Fitting a nanobody to a bacterial RNA methyltransferase

The surface this nanobody covers on its target, a bacterial RNA methyltransferase (possibly one domain of it), is made mostly of strands and loops. It is rich in methionine and phenylalanine, with lysine, arginine and histidine side chains among them. Every structure and binding outcome here comes from computation, and none has been measured.

Target sequence: MAYAENDGQRIRDALGDRDDVEEKGMFGGLCFMVRGHMAVGLTAAELMVRVGPDAWEAALAEPFARQMDFTGKSMKGFVYVDPAGWSAKKDLAKWVACGVAHAEKLADED

Starting nanobody: QVQLVESGGGLVQPGRSLRLSCAASGYDISGLLAAWYRQAPGKQRELVASILDEGTTNYADSVKGRFTISRDNGKNTVYLQMNSLKPEDTAVYYCNVLLGDYWGQGTQVTVSS

Modelled complex:
Amino acid sequence: MAYAENDGQRIRDALGDRDDVEEKGMFGGLCFMVRGHMAVGLTAAELMVRVGPDAWEAALAEPFARQMDFTGKSMKGFVYVDPAGWSAKKDLAKWVACGVAHAEKLADED
Amino acid sequence: QVQLVESGGGLVQPGRSLRLSCAASGYDISGLLAAWYRQAPGKQRELVASILDEGTTNYADSVKGRFTISRDNGKNTVYLQMNSLKPEDTAVYYCNVLLGDYWGQGTQVTVSS
């Protein structure tokens, strides 16, 4: 199932007017790259957020967040957030900011 | 058109090595999570190894210490070095990237004494 176009636009709006964002639409999903690193992704049913290993436990404690299971194995540093967890604009902005922050940290280590 | 093309498979004796390649075309896979999977006859596809953009790797327990995943973003290619091959490694090997629901033809690896 492909992602909803409106959900993609909501993420673009939350990212704002940045010149370091690239969208990679592929395989029924959409991934927002910040300075060359995965930050936030979108599937038909979930928001994927790369929060990083240090923030992972805290992110999983948030309502509607769960481990990202990629073919039967949990991906440390990544979470899925069910739609209820980002239906409000402020909640989406929070998750997007988390993914952006980690991607920026990775880029600073380049 | 996006393509992921696996190569490097073959028939080898136990204890030998193979190096698999996954060449991406029509799409730049740099920065994405890349992974190798395998599927033996009658079994479900299983994760073998994964590599993040910053180099963090993960391996199935059954291949840890024997297989090494790597990537060359300049060539838009992901590799799997398979050492100390066992008959249990016999499978079709596929590469994939994060959020991907695209699977190529795969490359057959057969380990037989």

Numbering runs sequentially along each chain, without an antibody scheme. All edits are in the binder, and target residues are marked as such. Each candidate is made from, and compared with, the best design so far, initially the starting nanobody.

Problem: Tell me if D28Y/Y59L compromises binding.

Solution: Yes, predicted binding is severely compromised, and the edits are dropped. Asp28 in CDR1 holds target Lys24 through a salt bridge and a backbone hydrogen bond, while Tyr59 in CDR2 only grazes target Lys73. Tyrosine cannot supply the lost charge, but the candidate has no reliable modelled pose, and neither edit can be blamed alone.

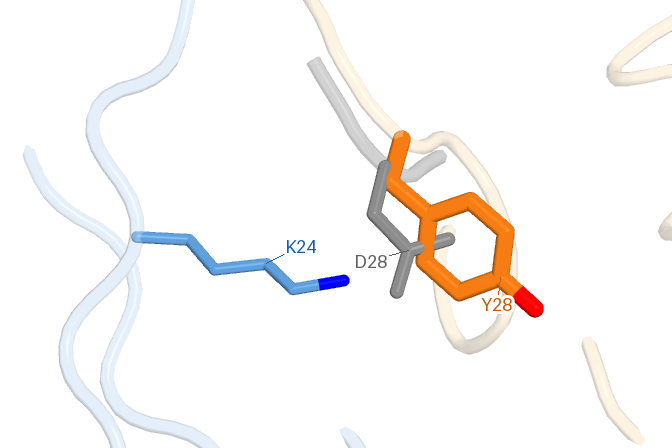
D28Y beside target Lys24, with the old side chain gray, the new one orange and target residues blue. Here and below, any dashes link polar atoms that lie close in one sampled model; the discussion ignores those that don't recur across predictions.

Problem: What would you expect if L98I/Y102K were applied?

Solution: Expect stronger binding, probably; this becomes the best design so far. Both edits lie in CDR3. Ile98 keeps leucine's contacts with target Met38, Met48 and Met68 and trades target Phe70 for Phe78. Lys102 rests on target Phe27 as tyrosine did, and Leu99 gains target Gly41. Isoleucine's branching may suit this greasy patch, though the edits share the credit.

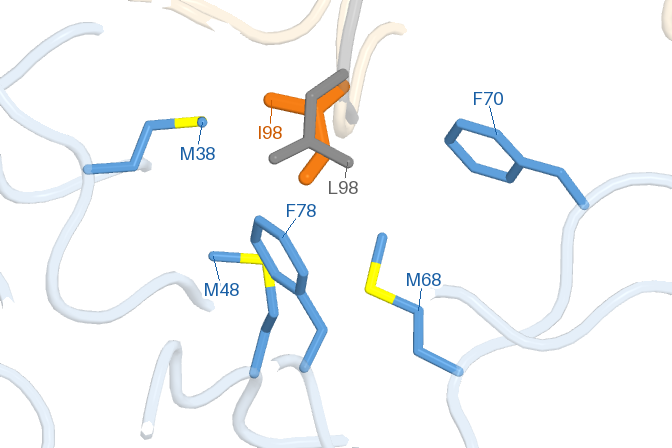
L98I among target Met38, Met48, Met68, Phe70 and Phe78.

Problem: Predict the direction in which G31T shifts affinity.

Solution: Downward; affinity likely drops, so glycine stays. Gly31 in CDR1 lightly brushes target Met33, Gly36 and Met38. Threonine adds no firm contact, and Tyr27 loses its hydrogen bonds to the backbone of target Lys24 and Gly25. A side chain here may disturb the loop's fit.

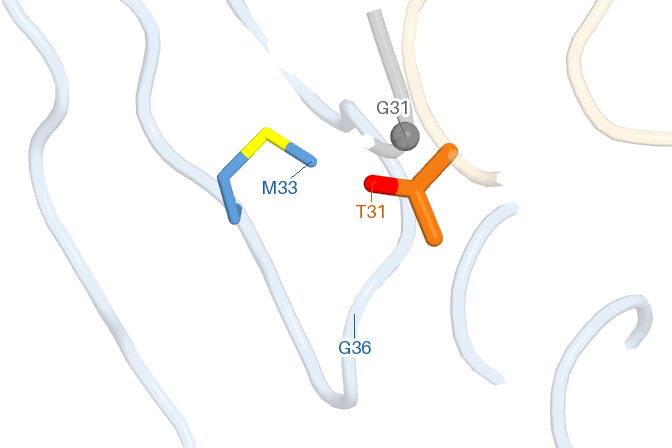
G31T near target Met33 and Gly36.

Problem: Tell me if Y27V/G31K/D53L/I98Y compromises binding.

Solution: Yes, predicted binding falls sharply, and the candidate is set aside. Valine cannot make Tyr27's side-chain hydrogen bonds, and leucine cannot replace the bonds from Asp53 in CDR2 to target His37 and Arg50. Positions 31 and 98 also gain bulk. With no dependable pose, these remain possible causes only.

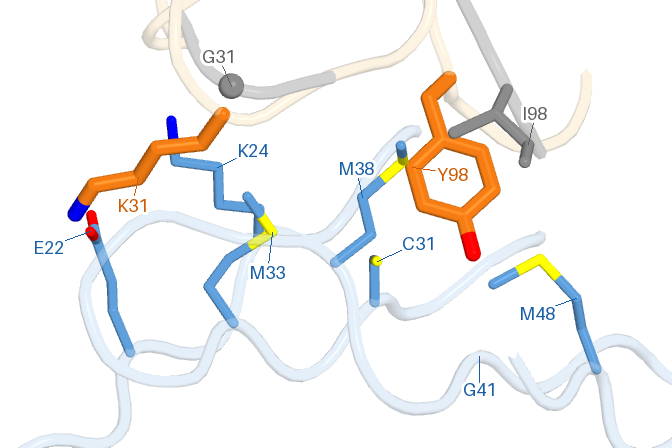
I98Y and G31K laid onto the earlier design's pose, with target Lys24, Met33, Met38 and Met48.

Problem: What would you expect from S30I/G31N?

Solution: Expect weaker binding, likely; neither edit is kept. Asn31 gains a hydrogen bond to the backbone of target Gly36. However, Ile30 loses the backbone bond that Ser30 makes to target Lys24, and Tyr27 and Asp28 lose their hydrogen bonds to that residue too. The new bond seems too little to repay a loosened CDR1.

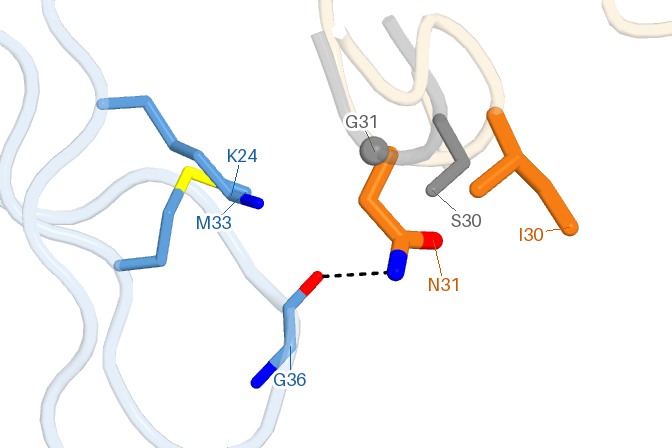
G31N and S30I with target Lys24, Met33 and Gly36.

Problem: Predict which way G31F moves affinity.

Solution: Downward; affinity likely drops, and glycine again stays. Even a large ring only skims target Met33 and Gly36, while Tyr27 and Asp28 lose hydrogen bonds to target Lys24. Polar and hydrophobic replacements both unsettle the neighbors, suggesting that the loop needs glycine's smallness or backbone freedom.

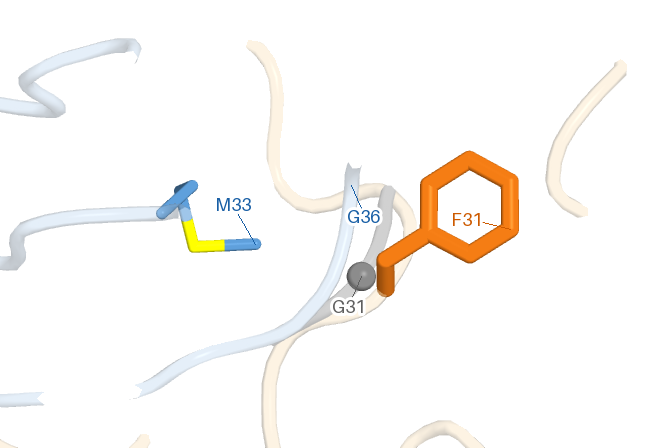
G31F near target Met33 and Gly36.

Problem: Tell me if D101N compromises binding.

Solution: No, predicted binding is intact but about the same, so Asp101 is retained. This CDR3 residue lies against target Phe27. Asparagine keeps that contact and adds a hydrogen bond to the same residue's backbone. Neither the charge nor the extra bond appears to matter much.

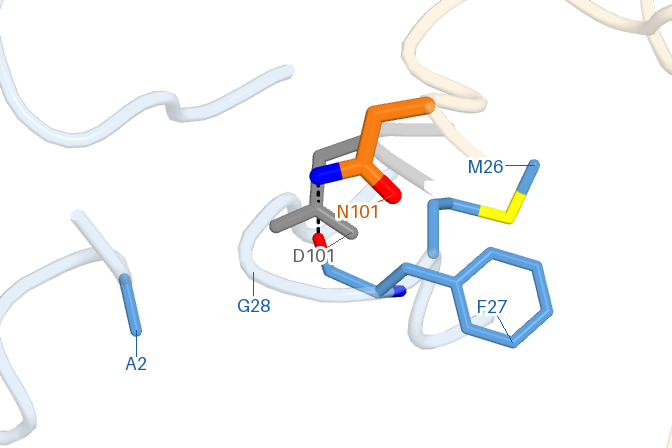
D101N beside target Met26, Phe27 and Gly28.

Problem: What would you expect if G31R/S50D/G100R/D101G were applied?

Solution: Expect much weaker binding, likely; the set is discarded. The binder adopts a different pose. Arg31 moves to target Lys73, Ser74 and Met75, and Asp50, where serine had no lasting contact, bonds to the backbone of target Phe27 and Gly28. In CDR3, Arg100 bonds to target Lys24, and Gly101 leaves target Phe27 for Gly36. These new contacts apparently cannot replace the original fit.

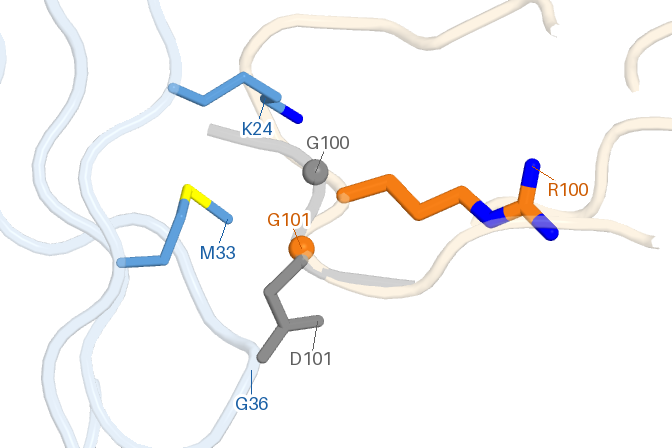
D101G and G100R with target Lys24, Met33 and Gly36, the old binder laid onto the new pose.

Problem: Predict the direction in which D28P/E54S/I98S/K102H shifts affinity.

Solution: Steeply downward in the prediction, so nothing is carried forward. The edits remove the acids that pair with target Lys24 and Arg50, put a small polar serine into the methionine patch, and change the side chain on target Phe27. No trustworthy pose emerges to show which loss matters most.

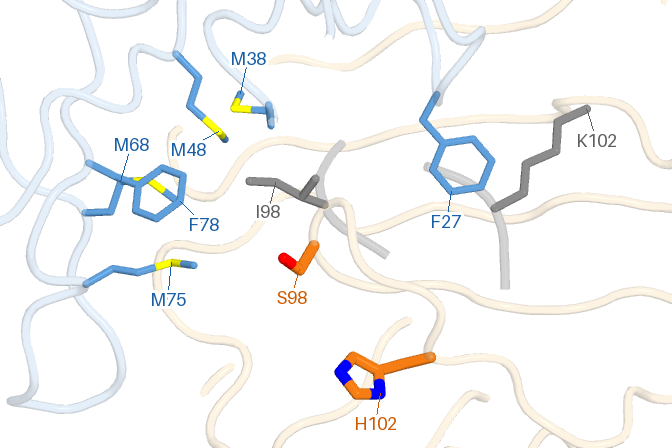
I98S and K102H with target Phe27, Met38, Met48, Met68 and Phe78.

Problem: Tell me if G100I compromises binding.

Solution: It doesn't; it strengthens predicted binding, giving a new best design so far. Gly100 hardly reaches target Met26, and isoleucine has no persistent contact either, so direct packing does not explain the gain. Elsewhere, Asp53 bonds to the backbone of target Met38, Ile98 reaches target Phe70 and Leu99 reaches target Lys24, although Val2 and Tyr27 lose contacts. Isoleucine may act by restricting the shape of CDR3.

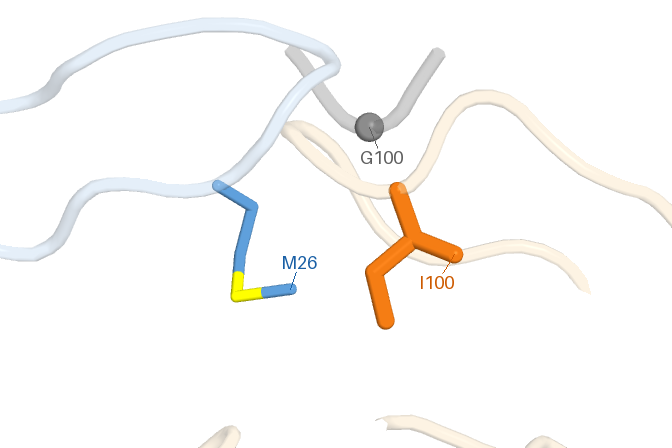
G100I near target Met26.

Problem: What would you expect from S30N/E54D?

Solution: Expect weaker binding, likely, so both edits are left behind. Asn30 preserves the backbone bond to target Lys24. Asp54 in CDR2 preserves the salt bridge to target Arg50 but no longer touches target Leu106, and Asp53 loses its bond to target Met38. Glutamate's extra length may help, though it is not tested separately.

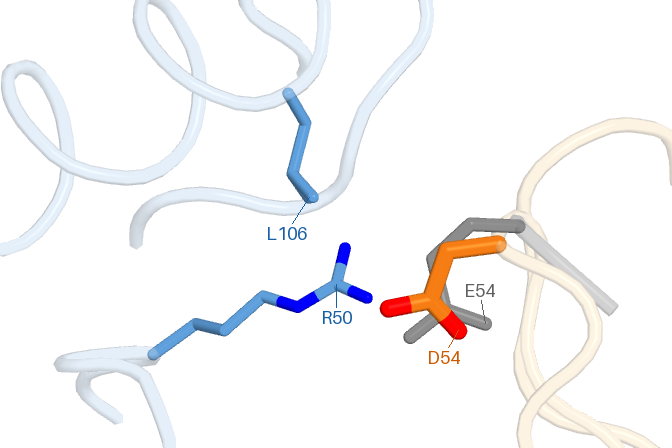
E54D with target Arg50 and Leu106.

Problem: Predict which way L33I/I98A moves affinity.

Solution: Downward; affinity likely drops a long way, and the pair is rejected. Ile33 in CDR1 keeps leucine's contacts with target Met38, Phe70 and Met75 and adds Phe78. Ala98 keeps target Phe70 but loses Thr43, while Leu99 and Asp101 also shed contacts. Shrinking residue 98 plausibly leaves CDR3 undersupported, but position 33 may contribute.

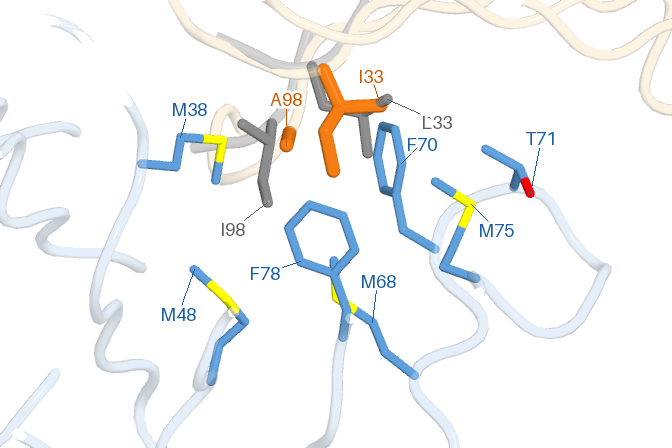
L33I and I98A among target Met38, Met48, Phe70, Met75 and Phe78.

Problem: Tell me if A34L/L52D/N58D/L99F compromises binding.

Solution: It doesn't; predicted binding is far stronger, and all four edits enter the best design so far. The pose shifts. Leu99 lay along the target stretch from Lys24 to Cys31, whereas Phe99 nestles among target Met26, Cys31, Met38, Gly41, Thr43, Met48 and Tyr80, with its backbone bonded to that tyrosine. In CDR2, Asp58 turns a glancing contact with target Lys73 into a salt bridge, and Asp52 gives up leucine's contact with target Phe78. Position 34 makes no stable contact before or after. An aromatic ring among methionines and a matched charge are both plausible gains, but neither is isolated.

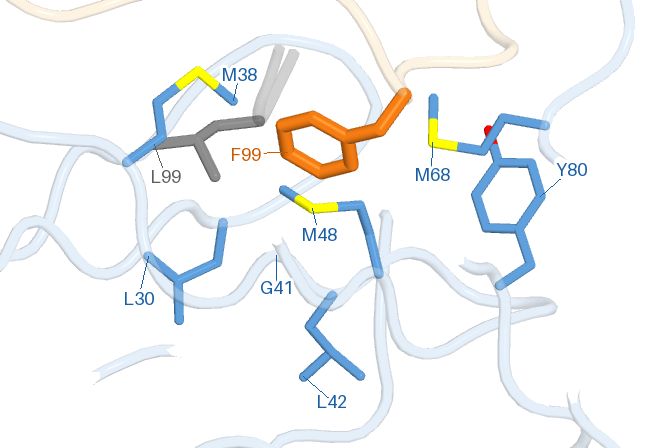
L99F with target Met38, Gly41, Met48 and Tyr80, the old binder laid onto the new pose.

Problem: What would you expect if D53Q were applied?

Solution: Expect much weaker binding, likely; Asp53 stays. Glutamine still hydrogen-bonds to target His37, but being neutral it loses the salt bridge to target Arg50. Gln3 and Phe99 also slip off target Met26. This single edit suggests that the charge pair helps seat the whole binder.

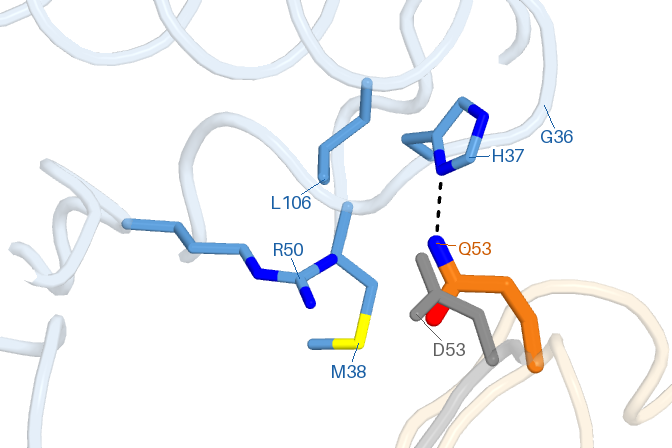
D53Q with target His37, Met38 and Arg50.

Problem: Predict the direction in which D28E shifts affinity.

Solution: Neither direction; affinity is likely about unchanged, and Asp28 remains. In this pose residue 28 holds target Lys24 through its backbone, which glutamate does equally well. Ser30 loses its bond to that lysine while Val2 gains contact with target Phe27. Either acid seems acceptable.

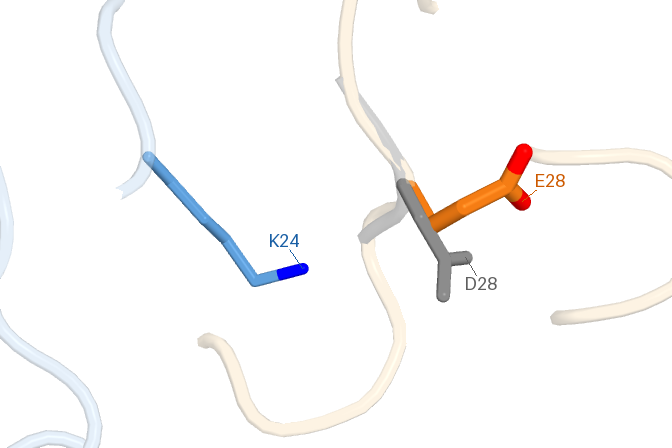
D28E beside target Lys24.

Problem: Tell me if L33Y compromises binding.

Solution: Yes, predicted binding is compromised, so Leu33 is kept. Leucine sits against target Met38 and Phe78. Tyrosine keeps the phenylalanine but exchanges target Met38 for Met75, and neighboring Leu32 loses target Cys31. The longer, rigid ring may fit this spot less snugly.

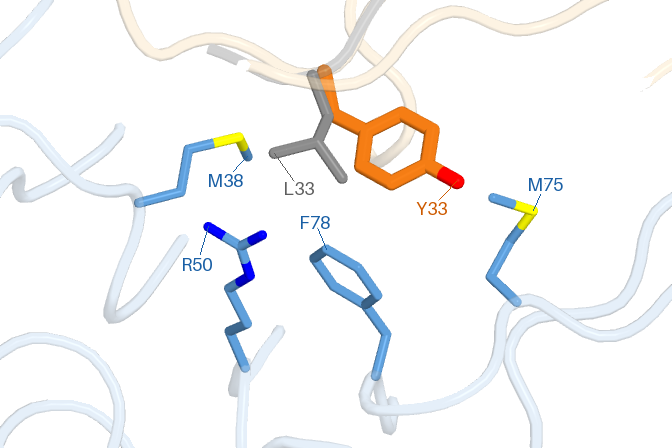
L33Y among target Met38, Arg50, Met75 and Phe78.

Problem: What would you expect from S30D/Y59L/F99W/I100R?

Solution: Expect far weaker binding, likely; none of it is adopted. Tryptophan may be too large for Phe99's site, and arginine puts a charge where Ile100 now packs against target Met26, Gly28 and Gly29. Ser30 and Tyr59, beside target Lys24 and Lys73 respectively, change too. Without a credible pose, the causes cannot be separated.

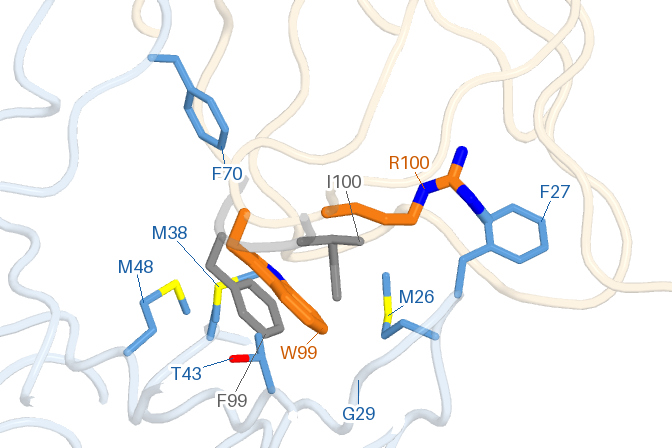
F99W and I100R with target Met26, Phe27, Gly29, Met38 and Met48.

Problem: Predict which way G31A/D58Y/F99L/I100S moves affinity.

Solution: Downward; affinity likely plunges, and the best design so far stands. The edits give residue 31 a side chain, remove the acid facing target Lys73, and reduce the hydrophobic bulk at 99 and 100. Each could hurt, but the modelled pose is too uncertain to say.

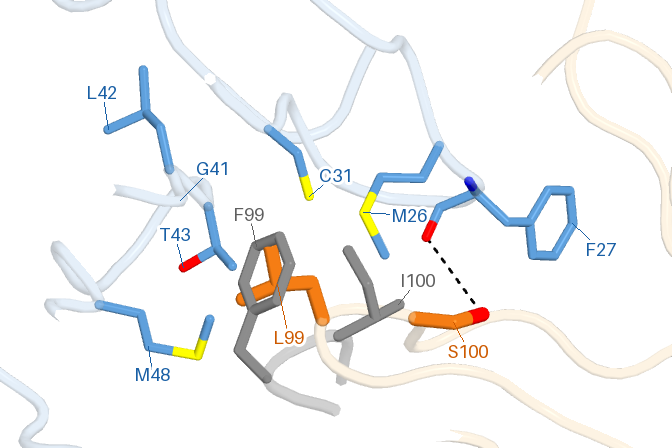
F99L and I100S with target Met26, Cys31, Gly41, Thr43 and Met48.

Problem: Tell me if Y27P compromises binding.

Solution: No, predicted binding is about the same, and Tyr27 is retained. In this pose tyrosine touches only target Met26, a contact proline gives up. Gln3 and Leu32 also leave that methionine, while Gln1 and Val2 engage target Gly25. The binder's N-terminus may compensate for the loss.

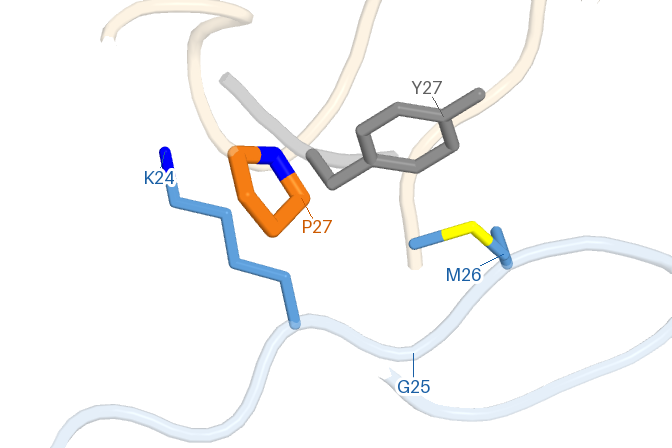
Y27P near target Lys24, Gly25 and Met26.

The best design overall carries A34L/L52D/N58D/L98I/L99F/G100I/Y102K. It is predicted to bind far better than the starting nanobody, with a confidently modelled interface.

Final sequence: QVQLVESGGGLVQPGRSLRLSCAASGYDISGLLLAWYRQAPGKQRELVASIDDEGTTDYADSVKGRFTISRDNGKNTVYLQMNSLKPEDTAVYYCNVIFIDKWGQGTQVTVSS

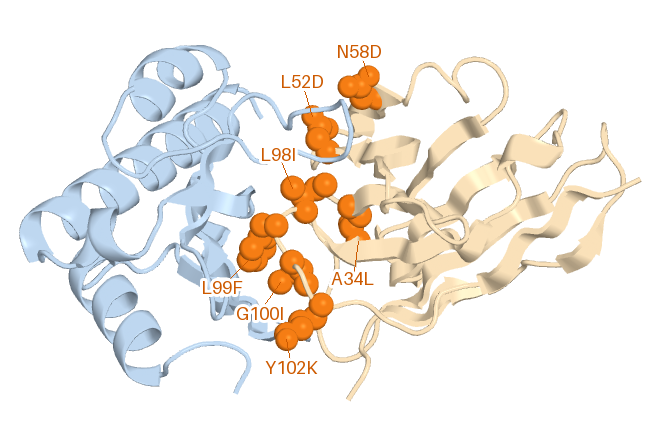
The final complex, with the target pale blue, the binder pale orange and side chains that differ from the start as orange spheres.

The predictions favor a hydrophobic center on the binder. Phe99 occupies the site formed by target Met26, Cys31, Met38, Met48 and Tyr80, flanked by Ile98 on target Met75 and Ile100 on target Met26, Gly28 and Gly29. Leucines at 32 and 33 cover target Met38 and its neighbors, and framework Tyr37 and Leu47 cover target Phe70.

Around that center, they favor acids facing the target's positive charges: above all Asp53 for target Arg50, and probably Asp58 for target Lys73. CDR1 does best with Gly31 intact and the backbone at 28 and 30 bonded to target Lys24. Position 28 accepts either acid, position 27 tolerates proline in the final pose, and position 101 tolerates asparagine in an earlier one.

The predictions argue against a side chain at 31, tyrosine at 33 and a neutral residue at 53. Shrinking 98 or departing from Phe99 and Ile100 also fares badly, although that evidence comes only from combined edits.